Antibody variants against a helical face of a HEPN domain

A surface crowded with arginines poses an awkward chemical problem: a binder must draw charged, well-hydrated side chains away from water while also fitting the tyrosines and aliphatic residues between them. That is the situation on this largely helical face of a HEPN domain-containing protein from Cupriavidus. All structures and outcomes here are computed, so statements about binding express the predicted quality of an interface and rest on no experiment.

The target sequence is: MSVGALEILRCATVIAEAAHGEANFRSAISRSYYAAYHAAHAWHRALPVPGRANGRGDRHETLVSQLYHPGIRCGHPLYGRSIALARMLNRGRVLRLQADYRIGGEIDRAQMRRALANNARIVIRCQEQLDDMGDAMPDALAT

The starting antibody Fv is: VH: QITLKESGPTLVKPTQTLTLTCTFSGFSFSTDDVQLSWIRQPPGKALEWLASIDWDDDKFYNPSLKSRLTVTKDTSKNQVVLTMTNMDPVDTATYYCARLVRIEEAYWGQGTLVTVSS VL: DIQMTQSPSSLSTSVGDRVTITCRASQDVSFPLAWYQQKPGKAPKLLIYDASRLASGVASRFSGSGSGTDFTFTISSLQPEDVATYFCQQYNTDLLTFGQGTKLEIK

Modelled complex:
Amino acid sequence: MSVGALEILRCATVIAEAAHGEANFRSAISRSYYAAYHAAHAWHRALPVPGRANGRGDRHETLVSQLYHPGIRCGHPLYGRSIALARMLNRGRVLRLQADYRIGGEIDRAQMRRALANNARIVIRCQEQLDDMGDAMPDALAT
Amino acid sequence: QITLKESGPTLVKPTQTLTLTCTFSGFSFSTDDVQLSWIRQPPGKALEWLASIDWDDDKFYNPSLKSRLTVTKDTSKNQVVLTMTNMDPVDTATYYCARLVRIEEAYWGQGTLVTVSS
Amino acid sequence: DIQMTQSPSSLSTSVGDRVTITCRASQDVSFPLAWYQQKPGKAPKLLIYDASRLASGVASRFSGSGSGTDFTFTISSLQPEDVATYFCQQYNTDLLTFGQGTKLEIK
């Protein structure tokens, strides 16, 4: 990947640091979510067995559903990590939808900071967990 | 076999702080899928979620009560603790600890009735 | 904050009847929706999760359907032991919310 999730997150952080209006807050939320989505997507693809989609929704809802419903055994160490990522990614998705489409809401700096913190946490944990998965995942990816 | 049990005072005076402990067995916070929640139910009324705490120490609070609530965990004791400040008679309820897992099972404690009165 | 509105608030039907309870969310909650049964003096018991999936050990006469904002819980043939209050609960957000409950009685 020529541009990694951490680099995209860094761009979102620059927007957030320079932000002085609601439109900039919304943009920072949206860009940081994009970073988190791609990190979680890559993490999910590295699993030995994909999670089950609910057969409905856009690509974001599909990934959240797959993370909630891991195909790996419930005793597998990555089982709980998948479900935890699902909760965090869904939180980021809901906040991004508010930032992109909610006409009647106000997005303030505190909400932007919370969304960035959530989305940064996803990116960092996906990178750490991909490193942990490296020894457990290679054969499943090869097949 | 997963169990959860709520403990703490059953009678609290108005303005006092309530501290409830959930002691659990059959699982630990060492797995990523663990989230414990506190829910209350006033007599004859609907369930109201209060707070949750995740395995990695993320905390979530009911926005209408957030200034009064603190949730913490002690993984070495298999315990989660809820603190609720400035209790009022309207806070009289049965308080539940629950593991609201999204995979196919939810586990609830039996609940503890907390009465707030002078 | 996502409001969950159940209907009806109470229901009285006969053994063997089909029972339908609905739950409406004030915002799209996608698929993370649960249905619980609660008998007097007891903690709630999970029946349905993810809108339509049957929880472990739950009788097959219970079912759920729907997504987004409109959800339905069904008992295909009411049994005497099904007298209880039923609640929906969304977990699409970390700020969990419950419906007001539907009290089910037998005529």

Numbering runs sequentially along each chain, and antibody residues are marked VH or VL. At the start, VH R102 and I103 in CDR-H3 lie against target Y68, Y79, I83 and R87, while VH D56 forms a salt bridge with target R121. VL adds aromatic packing and several polar contacts. Each mutant is built on and compared with the current lead, initially this starting design.

The first mutant combines W to R at VH position 55, D to K at VL position 50 and N to Q at VL position 92, and it ranks far lower. In the current lead, VH W55 grazes target R125, VL D50 hydrogen bonds to target H69, and VL N92 to target N90. The mutant cannot be placed reliably. Added positive charge probably suits this basic surface poorly, but no single mutation can be blamed.

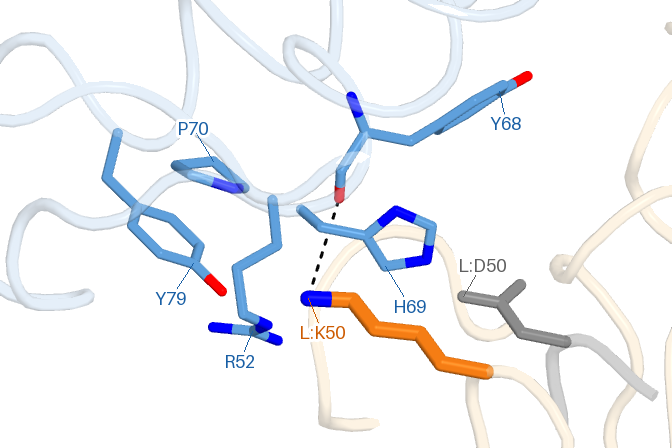
D to K at VL position 50 near target R52, Y68 and H69, with the old side chain gray, the new one orange and target residues blue. The close-ups each come from a single predicted structure, whose polar contacts are dashed; the text goes by what most predictions agree on, which may be fewer bonds.

D to W at VH position 54 is predicted to diminish binding. This CDR-H2 aspartate has no persistent target contact, and the mutant's placement is uncertain, so the contacts do not explain the loss.

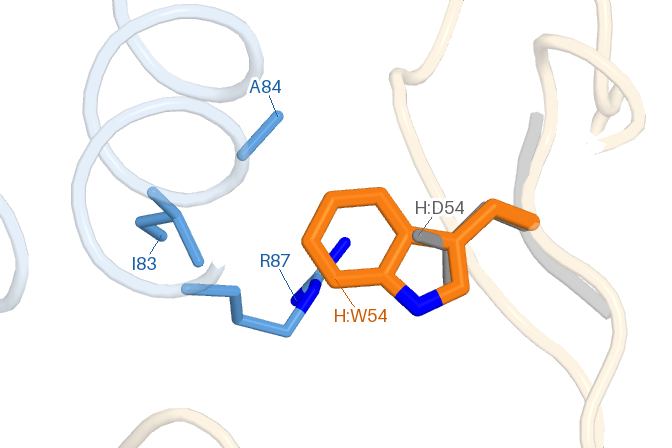
D to W at VH position 54, overlaid on the earlier pose beside target I83, A84 and R87.

With F to P at VL position 31, the design ranks far lower. The CDR-L1 phenylalanine rests against target S65 and Y68. No dependable pose emerges for the mutant, but proline removes a broad aromatic surface and restricts the backbone, and either could matter.

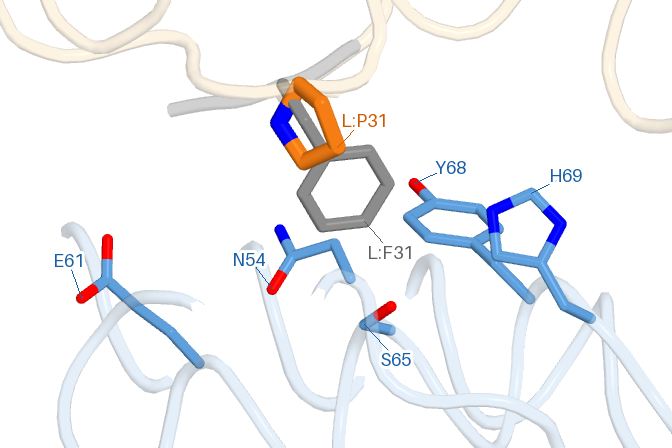
F to P at VL position 31, overlaid on the earlier pose near target S65 and Y68.

D to S at VL position 94 is predicted to diminish binding sharply. The aspartate, in CDR-L3, forms a salt bridge with target R91. A short, neutral serine cannot replace that charge pairing, which may be why the mutant finds no convincing position.

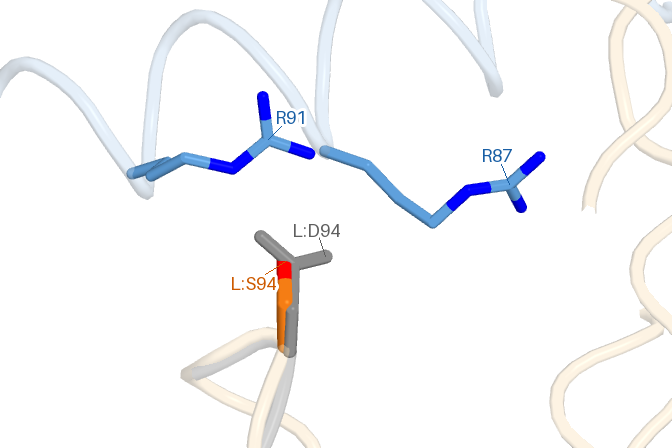
D to S at VL position 94, superimposed on the earlier pose with target R87 and R91.

S to N at VL position 30 ranks lower. The CDR-L1 serine hydrogen bonds to target E61. Asparagine can donate such a bond too, so its different reach may be the difficulty, although the model is too uncertain to show this.

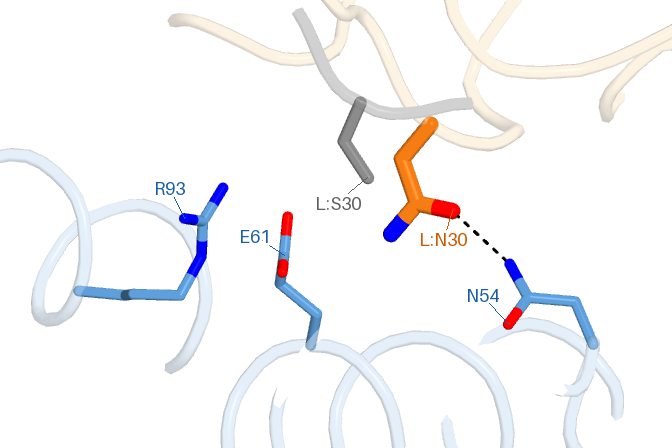
S to N at VL position 30, with target N54, E61 and R93.

Changing T to I at VL position 93 is predicted to diminish binding. This CDR-L3 threonine makes no lasting contact with the target and the mutant has no trustworthy pose, leaving the cause unresolved.

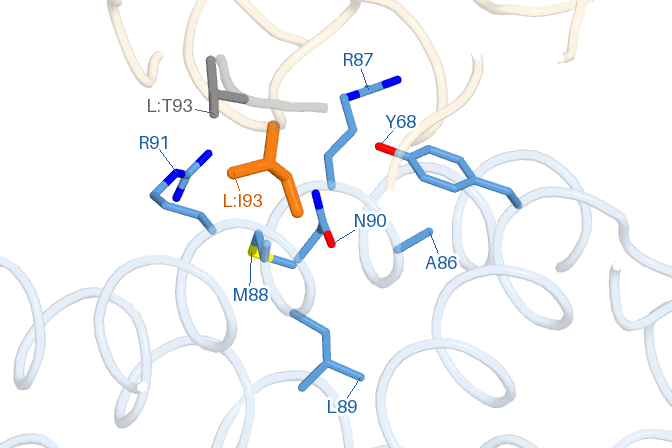
T to I at VL position 93, overlaid on the earlier pose near target R87, N90 and R91.

A mutant with D to G at VH position 33, Q to V at VH position 35 and V to G at VH position 101 ranks far higher. Previously, the two CDR-H1 residues only brush target R87, and VH V101 in CDR-H3 has no stable contact. Now VH V35 packs against that arginine, and both glycines lightly touch target I83 and R87. VH W55 also settles against target R87 as VH R102 leaves it, and VL R53 shifts its packing from target H69 to R52. Smaller side chains plausibly make room for target R87 to lie against valine and tryptophan, though the credit belongs to the set. All three mutations enter the current lead.

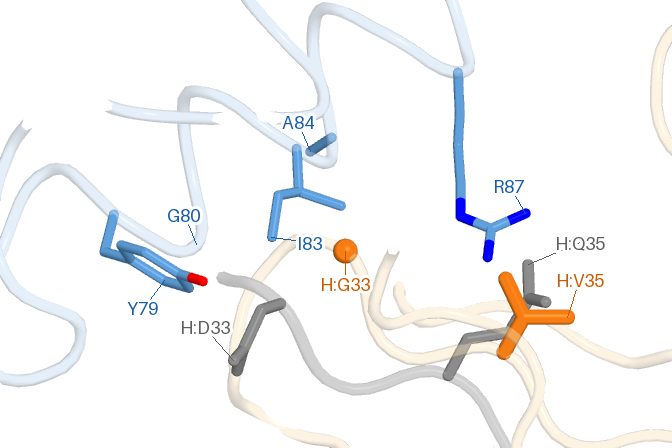
D to G at VH position 33 and Q to V at VH position 35, with target I83, A84 and R87.

D to E at VH position 32 leaves the ranking about the same. In the current lead, this CDR-H1 aspartate lies against target G80 and R81 and forms a salt bridge with the latter. Glutamate gives up the glycine contact but keeps the bridge, suggesting that either acid can serve. The aspartate stays.

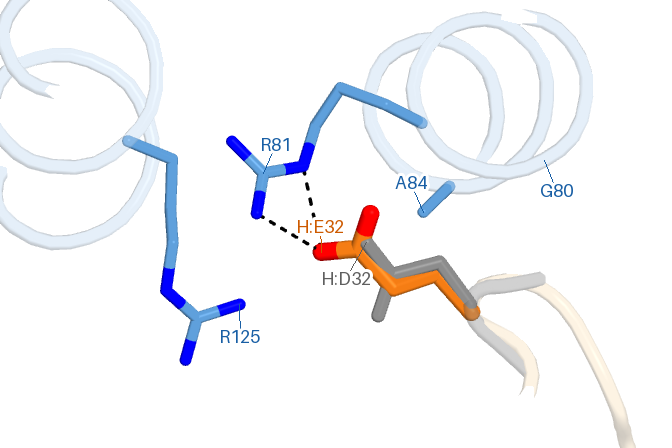
D to E at VH position 32, beside target G80 and R81.

D to T at VH position 32 ranks lower. Threonine preserves the packing against target G80 and R81 but loses the salt bridge. Set beside glutamate, this suggests that charge matters more than exact shape here. However, VH D54 and D58 also lose bridges to target R91, and VH W55 loses contact with target M88.

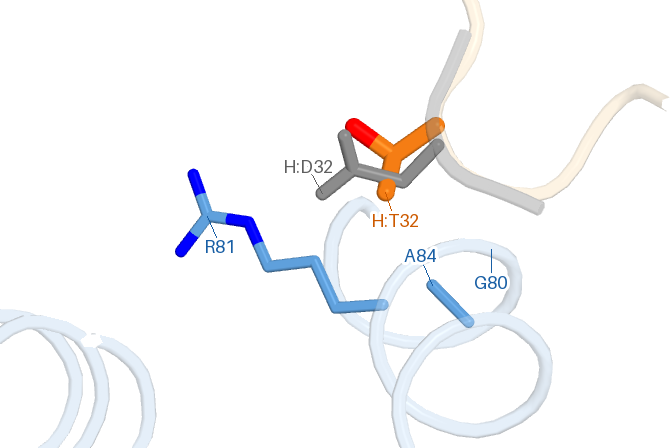
D to T at VH position 32, with target G80, R81 and A84.

I to P at VH position 103 is predicted to boost binding. In the current lead the isoleucine sits against target Y68 and H69, and proline keeps both partners. Neighbouring VH E104 gains packing against target H69, while VH D54, D58 and F60 lose contacts with target R91. The proline ring may hold CDR-H3 in a shape that suits this patch, and it is carried forward.

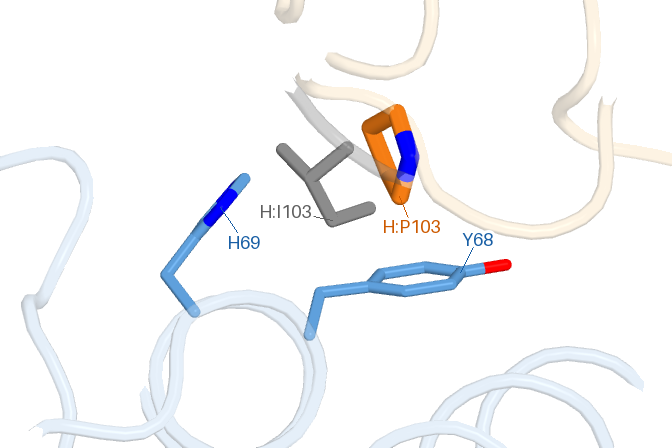
I to P at VH position 103, beside target Y68 and H69.

Together, D to N at VH position 32, G to M at VH position 101 and F to R at VL position 31 rank lower. The asparagine keeps target R81 but loses G80, and the methionine makes only the glancing contacts that glycine did. VL R31 turns toward target N54 and R56, bonding to the latter's backbone and abandoning the phenylalanine's packing against target E61, V64 and S65. CDR-H3 also loses hydrogen bonds to target Y79 and H69. Removing an acid and an aromatic ring echoes earlier losses, but the effects cannot be separated.

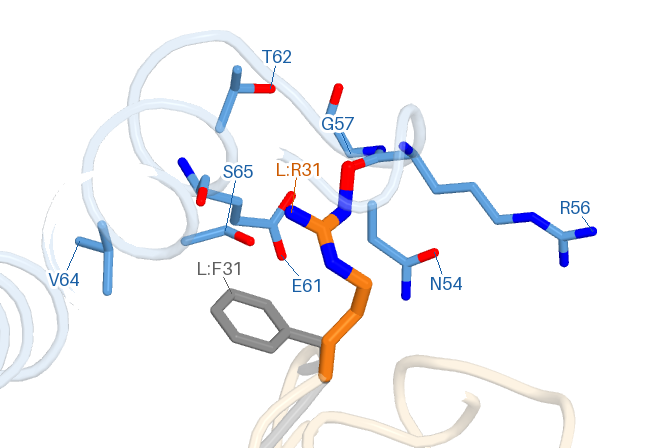
F to R at VL position 31, with target N54, R56, E61 and S65.

R to Y at VL position 53 has little effect on predicted binding. The CDR-L2 arginine sits close to the like charge of target R52 but hydrogen bonds to the backbone of target A53. Tyrosine instead packs against target R52 and N54. Relief from repulsion may offset the lost bond, and the current lead keeps its arginine.

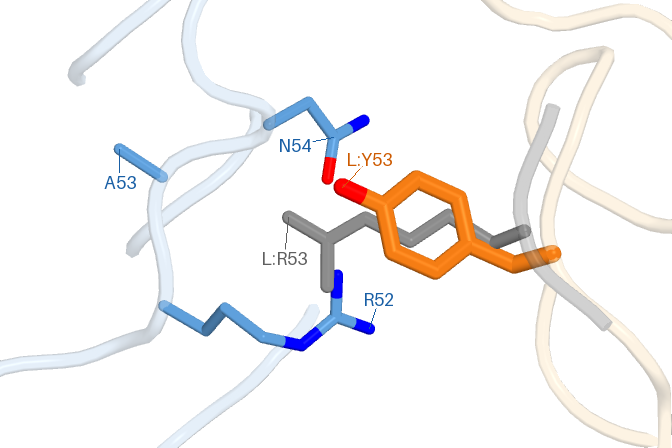
R to Y at VL position 53, near target R52, A53 and N54.

P to T at VH position 103 ranks far lower. Where proline packs against target Y68 and H69, threonine only skims target Y68 and I83, and VH R102 loses its hold on target Y79. The bridges from VH D54 and D58 to target R91 return, apparently without compensating.

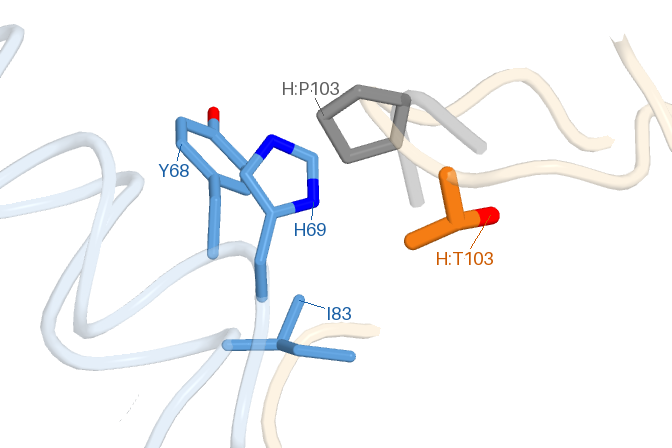
P to T at VH position 103, with target Y68, H69 and I83.

P to N at VH position 103 is predicted to diminish binding greatly. Asparagine leaves target Y68 and H69 and merely grazes Y79, from which VH R102 again disengages. Since isoleucine and proline both maintain the packing while threonine and asparagine do not, the position seems to favor a nonpolar side chain, with rigidity a possible further benefit.

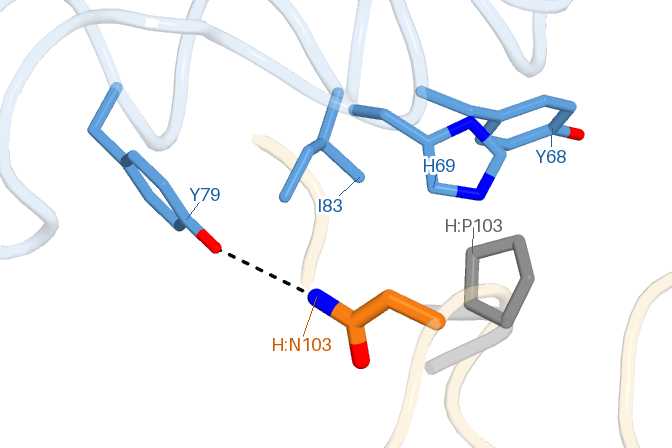
P to N at VH position 103, with target Y68, H69 and Y79.

P to L at VL position 32 ranks higher. This CDR-L1 proline scarcely reaches target N90, whereas leucine packs against target Y68, and adjacent VL F31 gains contact with target N54. The longer hydrophobic side chain probably helps enclose the tyrosine that VH P103 also touches. Leucine joins the current lead.

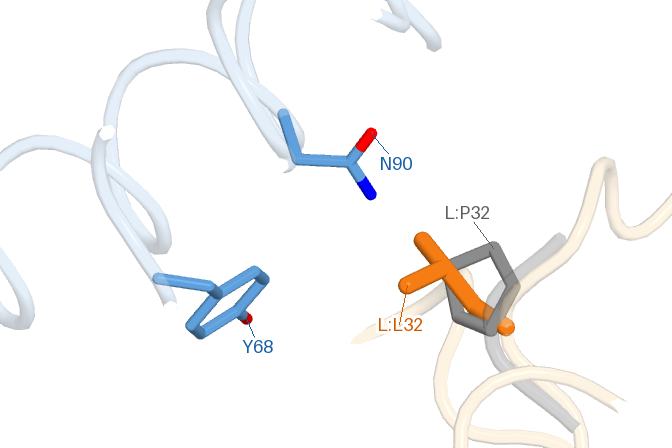
P to L at VL position 32, with target Y68 and N90.

Combining F to L at VH position 29, L to V at VH position 36 and E to L at VH position 105 leaves the ranking essentially unchanged. These CDR-H1 and CDR-H3 positions make no sustained target contact before or after, consistent with a neutral result. The mutations are not kept.

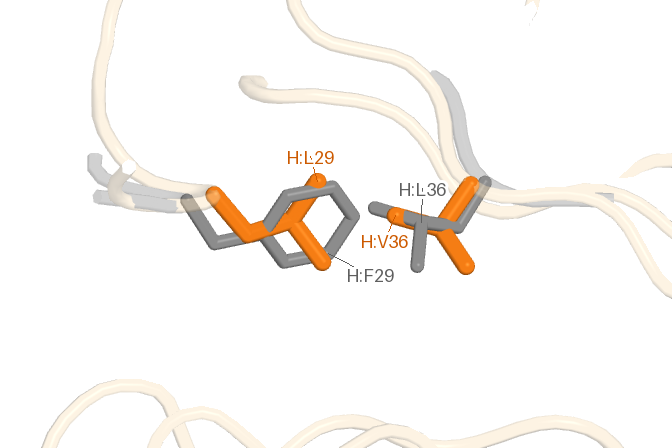
F to L at VH position 29 and L to V at VH position 36, with no target residue close enough to draw.

The best design overall carries VH G33, V35, G101 and P103 together with VL L32. It ranks far higher than the start, and its interface is predicted with confidence.

Its sequence is: VH: QITLKESGPTLVKPTQTLTLTCTFSGFSFSTDGVVLSWIRQPPGKALEWLASIDWDDDKFYNPSLKSRLTVTKDTSKNQVVLTMTNMDPVDTATYYCARLGRPEEAYWGQGTLVTVSS VL: DIQMTQSPSSLSTSVGDRVTITCRASQDVSFLLAWYQQKPGKAPKLLIYDASRLASGVASRFSGSGSGTDFTFTISSLQPEDVATYFCQQYNTDLLTFGQGTKLEIK

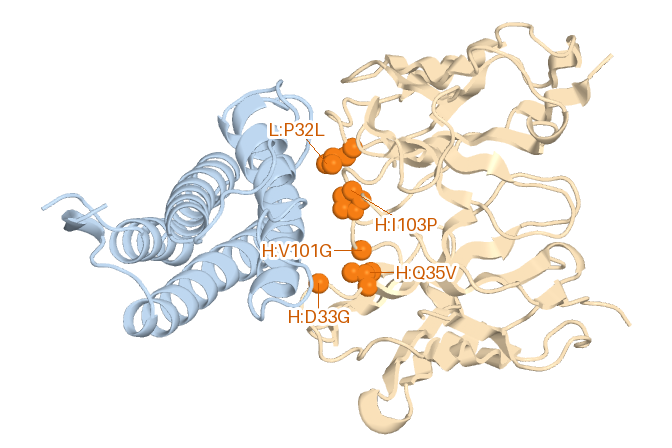
The final complex, with the target pale blue, the binder pale orange and side chains that differ from the start as orange spheres.

The predictions favor a binder that meets this target's arginines with well-placed acids: VH D32 against R81, where glutamate also serves, VL D94 against R87 and R91, VH D56 and D58 around R121, and VH E104 against R52. Between these charges they favor nonpolar packing, with VH P103 and VL L32 on target Y68, aromatic VL F31 over target E61 and S65, and VH V35 and W55 along target R87, accompanied by glycines at VH positions 33 and 101. Hydrogen bonds from VL S30, D50 and N92 and from VH R102 complete the modelled interface. The changes to avoid are neutralizing VH position 32 or VL position 94, removing the ring at VL position 31, and putting a polar side chain at VH position 103. Extra bulk at VH position 54 or VL positions 30 and 93 is also disfavored, at least in the starting design.